The target is the pyrroline-5-carboxylate reductase dimerization domain-containing protein from Faecalibaculum rodentium.

Target sequence: MHWCIAAGFTDRKLRPLLPDDCESLCVMPNTPIRVGQGILVWETGSTLSADMEAKLAELFGPIALIVPVDSEHMDIAGAIAGCSPAFAAMFIEALSDAGVKYGLQRAQALEMAARVLEGTGALFMADHNHPGVMKDSVCSPGGTTIRGVSQLEKDGFRGDIIDAVDAVMNRQ

Starting minibinder sequence: SNVVSPEILEMADEIARALLRRKEPEELDLWLLGPGDEISVARVKFVKEGDEVDIEIEPYTVEEFKEAVQ

All structures and effects on binding described here are computational predictions, and none has been measured in an experiment.

The first design carries L33F, in the binder's first strand, and predicted affinity increases. Leucine at this position touches target C4 and A6. Phenylalanine keeps those contacts and the backbone hydrogen bonds to target I5 and A7, and also reaches target F9, L14 and L18. The larger ring probably fills this hydrophobic patch more completely. Binder R22 also gains a contact with target L59, and the design becomes the running best.

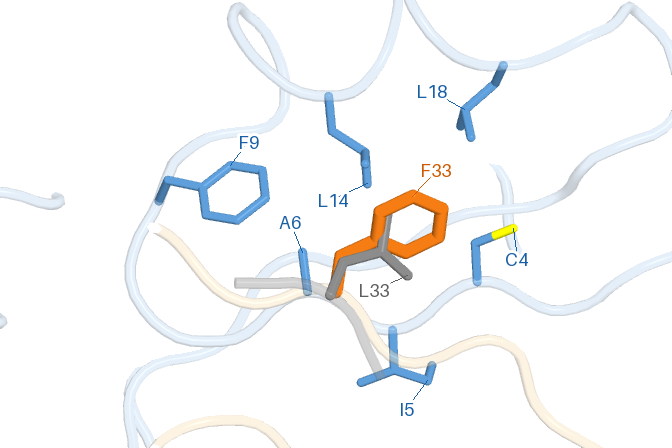
L33F is shown with the old side chain in gray, the new one in orange, and target C4, I5, A6, F9, L14 and L18 in blue. Dashes in these pictures mark polar contacts in a single prediction; only those that persist from model to model count as bonds in the text.

With E14D/L28V/L32E, predicted affinity decreases sharply. In the running best, E14 of the binder's first helix lies against target P29 and I33, while first-strand L28 and L32 touch target K55 and I5, respectively. The variant cannot be placed reliably on the target. A carboxylate beside the nonpolar I5 may be unfavorable, but the effects of the three edits cannot be separated, and none is kept.

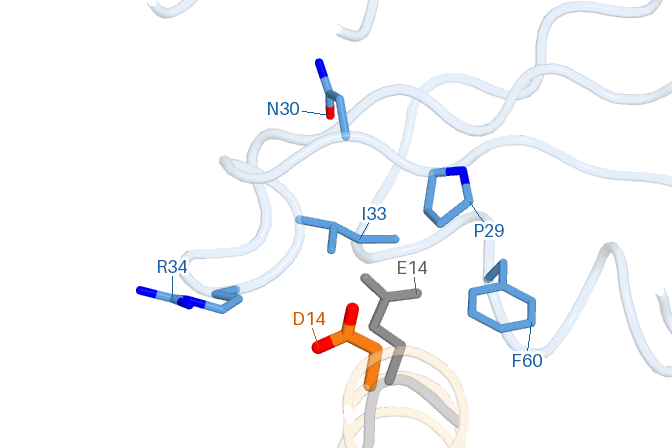
E14D is overlaid on the earlier design's pose, near target P29, I33, R34 and F60.

L28K/K66E/V69Q is predicted to be strongly deleterious and is discarded. Before the edits, binder L28 meets target K55, and in the binder's second helix K66 rests on target L17 and V69 on target H2, P19 and C22. No dependable binding mode emerges afterwards. Repulsion from target K55 and the loss of a nonpolar valine are both plausible causes, though neither is tested alone.

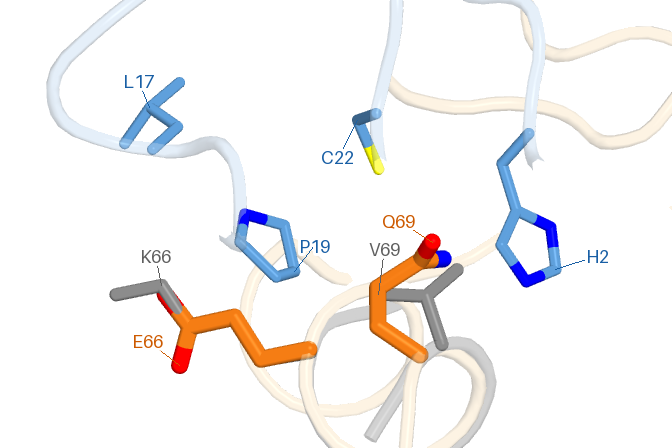
V69Q and K66E are superimposed on the earlier design's pose, with target H2, L17, P19 and C22.

V62N, in the second helix, is predicted to be neutral. The valine only grazes target L17, and the asparagine finds no consistent partner. The binder shifts, bringing its E7, E10 and M11 against target T31, R34 and I33, while losing contacts that include the hydrogen bond from binder W31 to target H2. These gains and losses may roughly cancel, and the running best is unchanged.

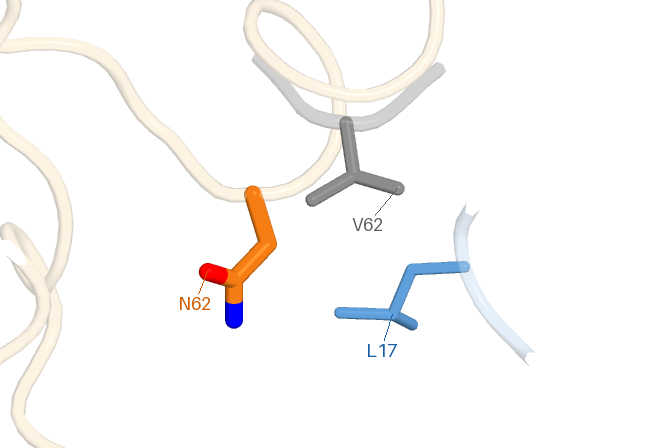
V62N is shown beside target L17.

Predicted affinity decreases with I39L, in the second strand. Isoleucine sits against target F9 and L17, whereas the leucine design has no reliably modelled position on the target. Since the two residues match in size and are similarly hydrophobic, branching is the likely difference, through either local fit or the preference of isoleucine for strands. The binder keeps I39.

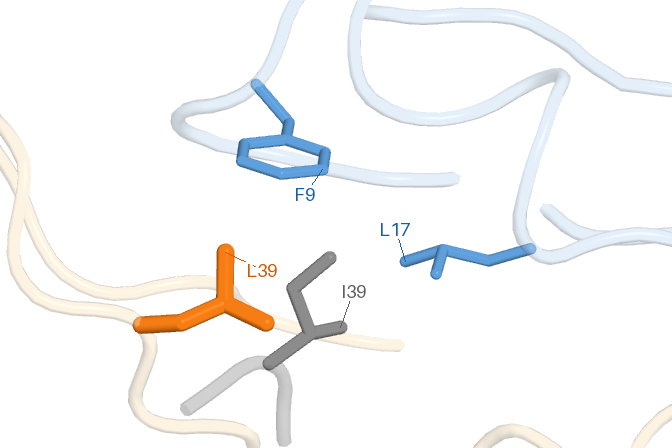
I39L is shown with target F9 and L17.

The first-helix edit I15T causes a large decrease in predicted affinity. Binder I15 contacts the ring of target F60, and with threonine the arrangement of the complex becomes uncertain. A smaller side chain bearing a hydroxyl is probably a poor partner for this aromatic surface, and the edit is dropped.

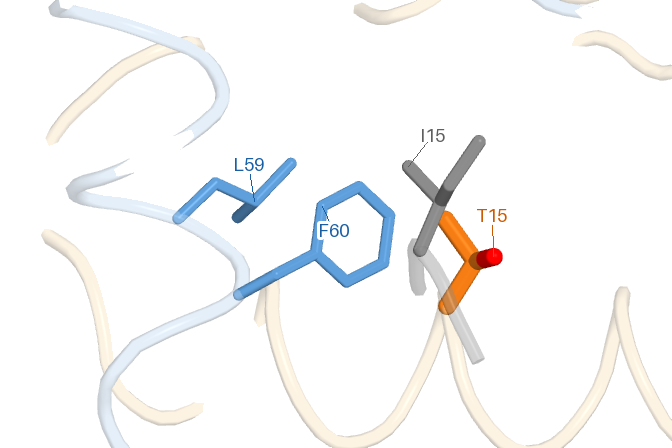
I15T appears next to target L59 and F60.

W31F, in the first strand, is predicted to be highly deleterious. Binder W31 lies against target H2 and C4, forms a hydrogen bond with H2, and pairs through its backbone with target W3 and I5. The phenylalanine design yields no trustworthy placement. Its ring is smaller and has no polar group, and either difference could matter in this paired strand. Tryptophan stays.

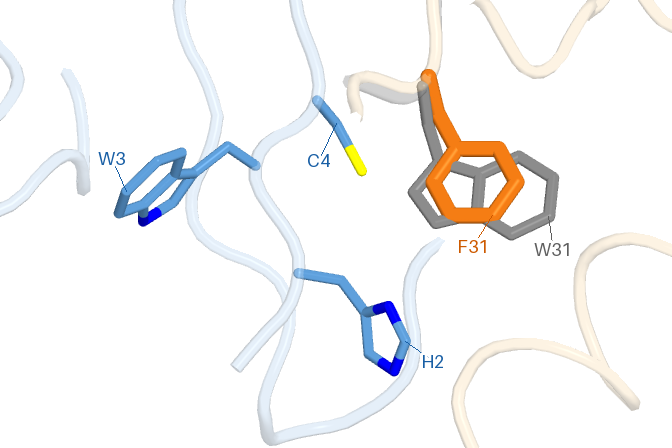
W31F is laid over the earlier design's pose, beside target H2, W3 and C4.

At the neighboring position, L30Y decreases predicted affinity and is not retained. Leucine touches only target W3, while tyrosine also reaches target I5, M52 and L56. Elsewhere, binder M11 moves from target P29 to I5, and binder R22 and F33 lose their respective contacts with target L59 and F9. The bulkier ring seems to gain local contact at the expense of the wider fit.

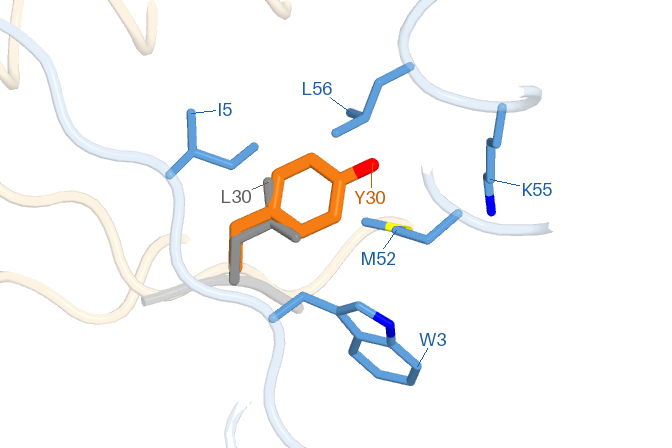
L30Y is shown among target W3, I5, M52, K55 and L56.

With E14F, in the first helix, predicted affinity increases sharply. Glutamate contacts target P29 and I33, and phenylalanine adds target R34 and F60. This largely nonpolar site probably suits an aromatic ring much better than a carboxylate, which is costly to shield from water. Binder E10 also forms a salt bridge with target R34, and binder M11 trades target P29 for V27. The running best now carries E14F/L33F.

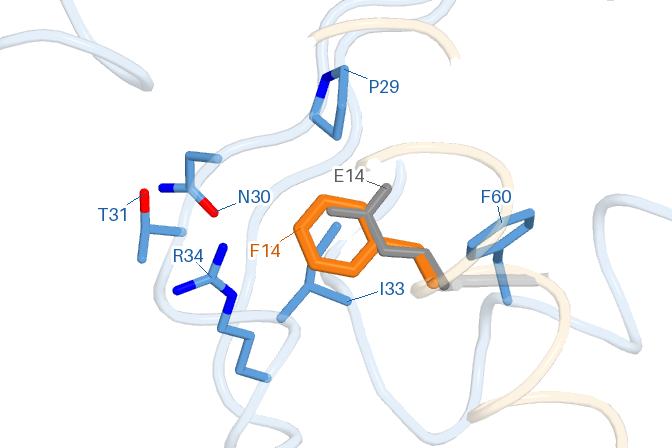
E14F is shown with target P29, N30, T31, I33, R34 and F60.

W31Y leaves predicted affinity about the same. Tyrosine preserves the packing against target H2 and C4 and the backbone pairing, but not the hydrogen bond to H2. Contacts along the first helix rearrange, with binder F14 gaining target I63 and binder E10 losing its salt bridge. The hydrogen bond to H2 thus appears dispensable here. Tyrosine may be tolerated better than phenylalanine because of its polar group, or because this design already has E14F. The running best retains W31.

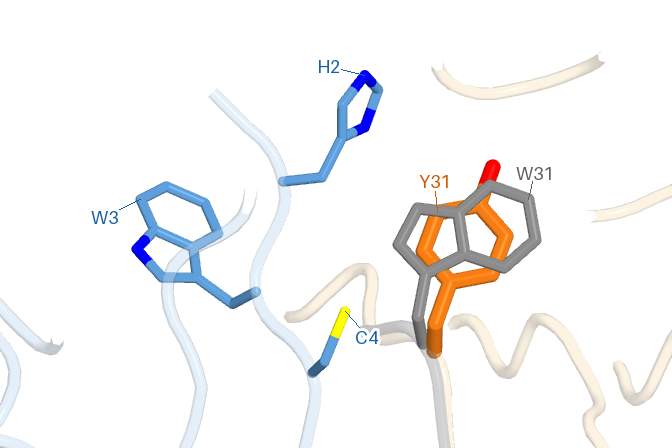
W31Y appears alongside target H2, W3 and C4.

F14Q is predicted to be strongly deleterious and is set aside. Glutamine still touches target P29 and I33 but gives up R34 and F60, and binder R17 loses both its packing against target R34 and its hydrogen bond to that residue's backbone. The result suggests that the benefit of phenylalanine comes from its hydrophobic ring, beyond simple removal of the original negative charge.

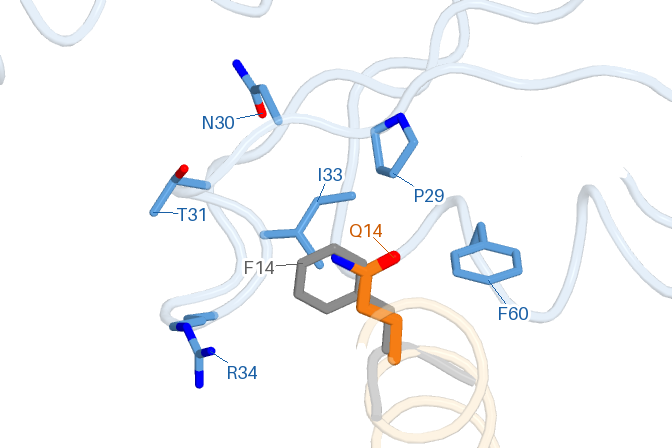
F14Q is shown near target P29, I33, R34 and F60.

Predicted affinity decreases greatly with F14Y/L28H/F33L. Binder Y14 reaches only target P29 and I33, binder H28 does not maintain the contact with target K55, and binder L33 loses target F9 and L14. The binder also shifts, and its E10 no longer forms a salt bridge with target R34. Reversing the favorable L33F probably contributes, but the share of each edit is unknown. None is carried forward.

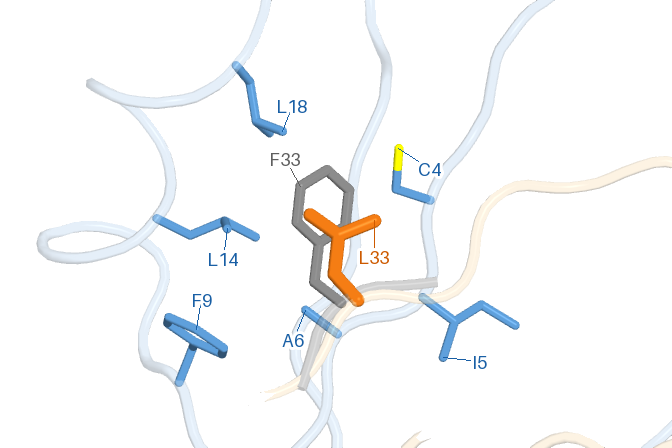
F33L is shown with target C4, I5, A6, F9, L14 and L18.

For I15Y, the prediction is a large decrease in affinity. The isoleucine it replaces rests on target F60, and the new design cannot be positioned with confidence. Tyrosine may be too bulky or too polar for the site. Taken with I15T, this points to a preference for a medium-sized, fully nonpolar side chain, and the binder keeps I15.

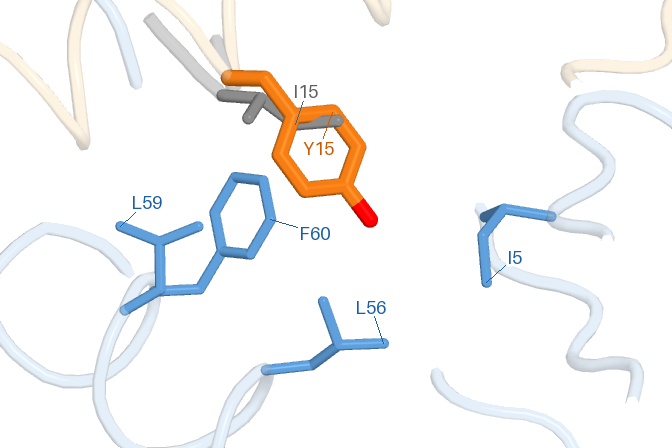
I15Y appears among target I5, L56, L59 and F60.

V69I, near the end of the second helix, is predicted to be deleterious. Isoleucine keeps target H2 and P19 but, despite being larger, loses C22. Binder F65 also loses target P19, and binder R17 and L32 no longer pack against target R34 and I5. The extra carbon may disturb how the helix settles onto the surface, and valine is retained.

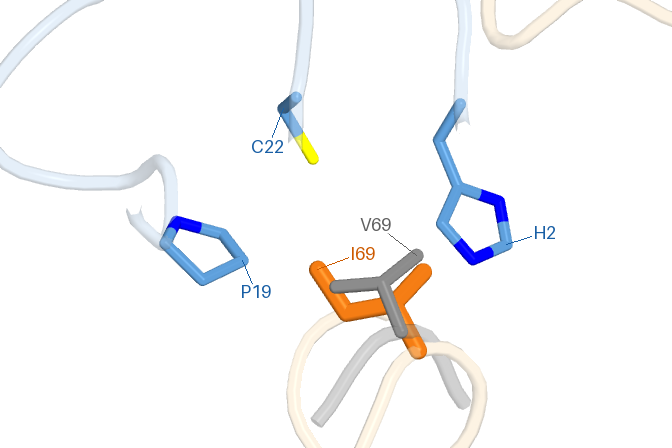
V69I is shown beside target H2, P19 and C22.

F14H decreases predicted affinity steeply. Like glutamine, histidine contacts target P29 and I33 without reaching R34 or F60, and binder E10 and R17 lose their interactions with target R34. Aromatic character alone therefore seems insufficient when the ring is smaller and more polar. F14 remains in the running best.

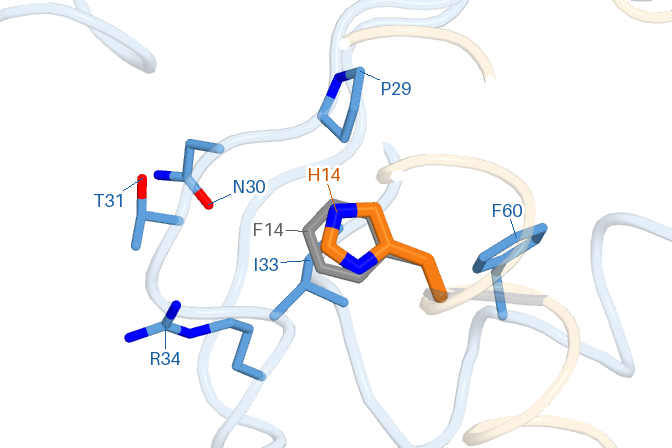
F14H is shown with target P29, I33, R34 and F60.

The combination R21K/G34W/P35K is predicted to be beneficial. In the first helix, K21 keeps the arginine's contact with target I63 and adds P62. In the first strand, W34 rests against target A7, which glycine hardly reached. Where binder P35 touched target F9, K35 also meets G8 and forms a backbone hydrogen bond with A7. Lysine has the backbone NH that proline lacks and may extend the strand pairing, although no design isolates this edit. Among other rearrangements, binder M11 moves from target V27 and F60 to I5 and A6, and binder F14 gains target L40. All three edits enter the running best.

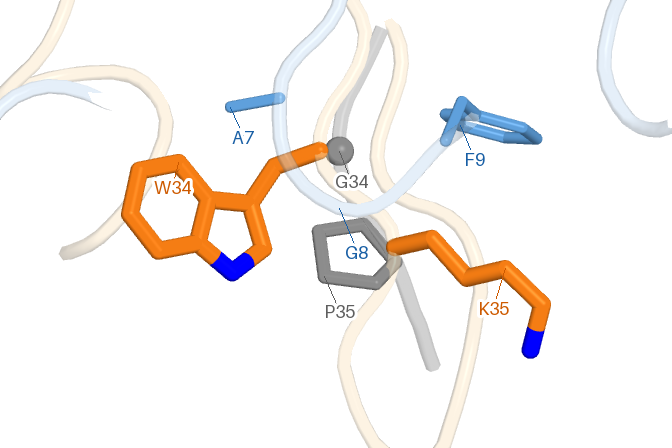
P35K and G34W are shown along target A7, G8 and F9.

With L30E, predicted affinity decreases. Glutamate touches target W3 just as leucine does, so the contacts do not explain the difference. A charged group may be a poorer neighbor for the indole ring, and together with L30Y the result suggests that an aliphatic residue suits this position. The edit is not kept.

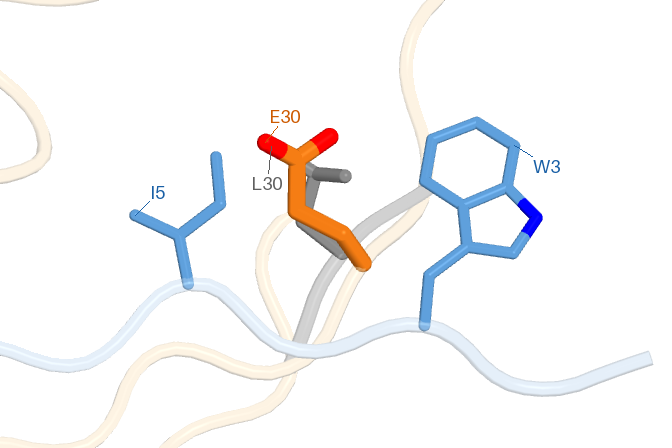
L30E appears next to target W3 and I5.

A18F/L32W/K35F is predicted to be severely deleterious. In the running best, A18 of the first helix nestles against target L59, F60 and I63, binder L32 only brushes target I5, and binder K35 runs along target A7, G8 and F9. With all three aromatic replacements, no credible complex is predicted. Crowding at the small alanine's site is one possible cause, but the other edits may contribute, and all are discarded.

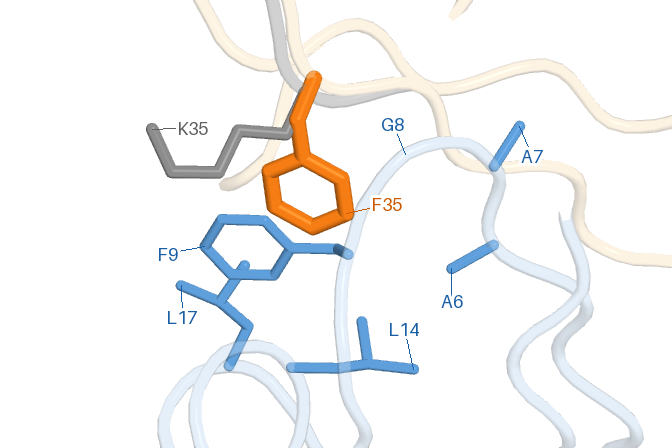
K35F is shown with target A6, A7, G8, F9, L14 and L17.

The best design overall carries E14F/R21K/L33F/G34W/P35K. Its interface is modelled with confidence, and its predicted affinity is much higher than that of the starting design.

Final sequence: SNVVSPEILEMADFIARALLKRKEPEELDLWLFWKGDEISVARVKFVKEGDEVDIEIEPYTVEEFKEAVQ

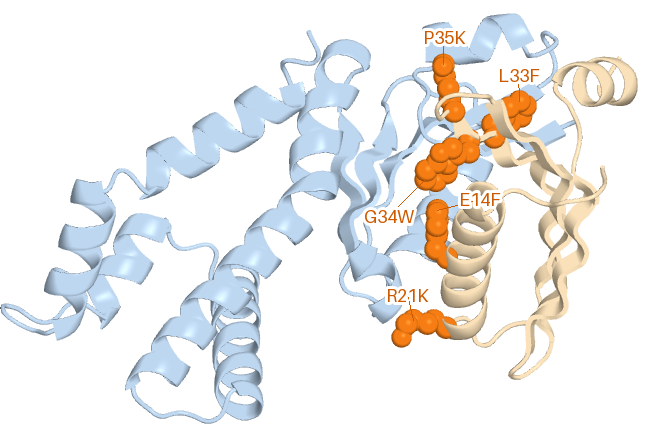
The whole final complex is shown with the target in pale blue, the binder in pale orange, and the side chains that differ from the start as orange spheres.

Against this target, the predictions favor a binder that pairs a strand with the backbone of target W3, I5 and A7 and lays a helix across the nonpolar surface of target P29, I33, L59, F60 and I63. On that helix, phenylalanine at position 14 gives the largest gain, and isoleucine is preferred at 15. On the strand, they favor leucine at 30, tryptophan or tyrosine at 31, and phenylalanine at 33 to reach target F9, L14 and L18. Binder K21, W34 and K35 are favored as a group, while I39 and V69 fare better than their close chemical relatives.

The predictions disfavor polar residues at binder position 14, threonine or tyrosine at 15, tyrosine or glutamate at 30, and phenylalanine at 31. Bulk at 18 is also suspect, though it is tested only in combination. Overall, they favor added hydrophobic surface where it matches a nonpolar patch on the target and leaves both the strand pairing and the helix packing in place.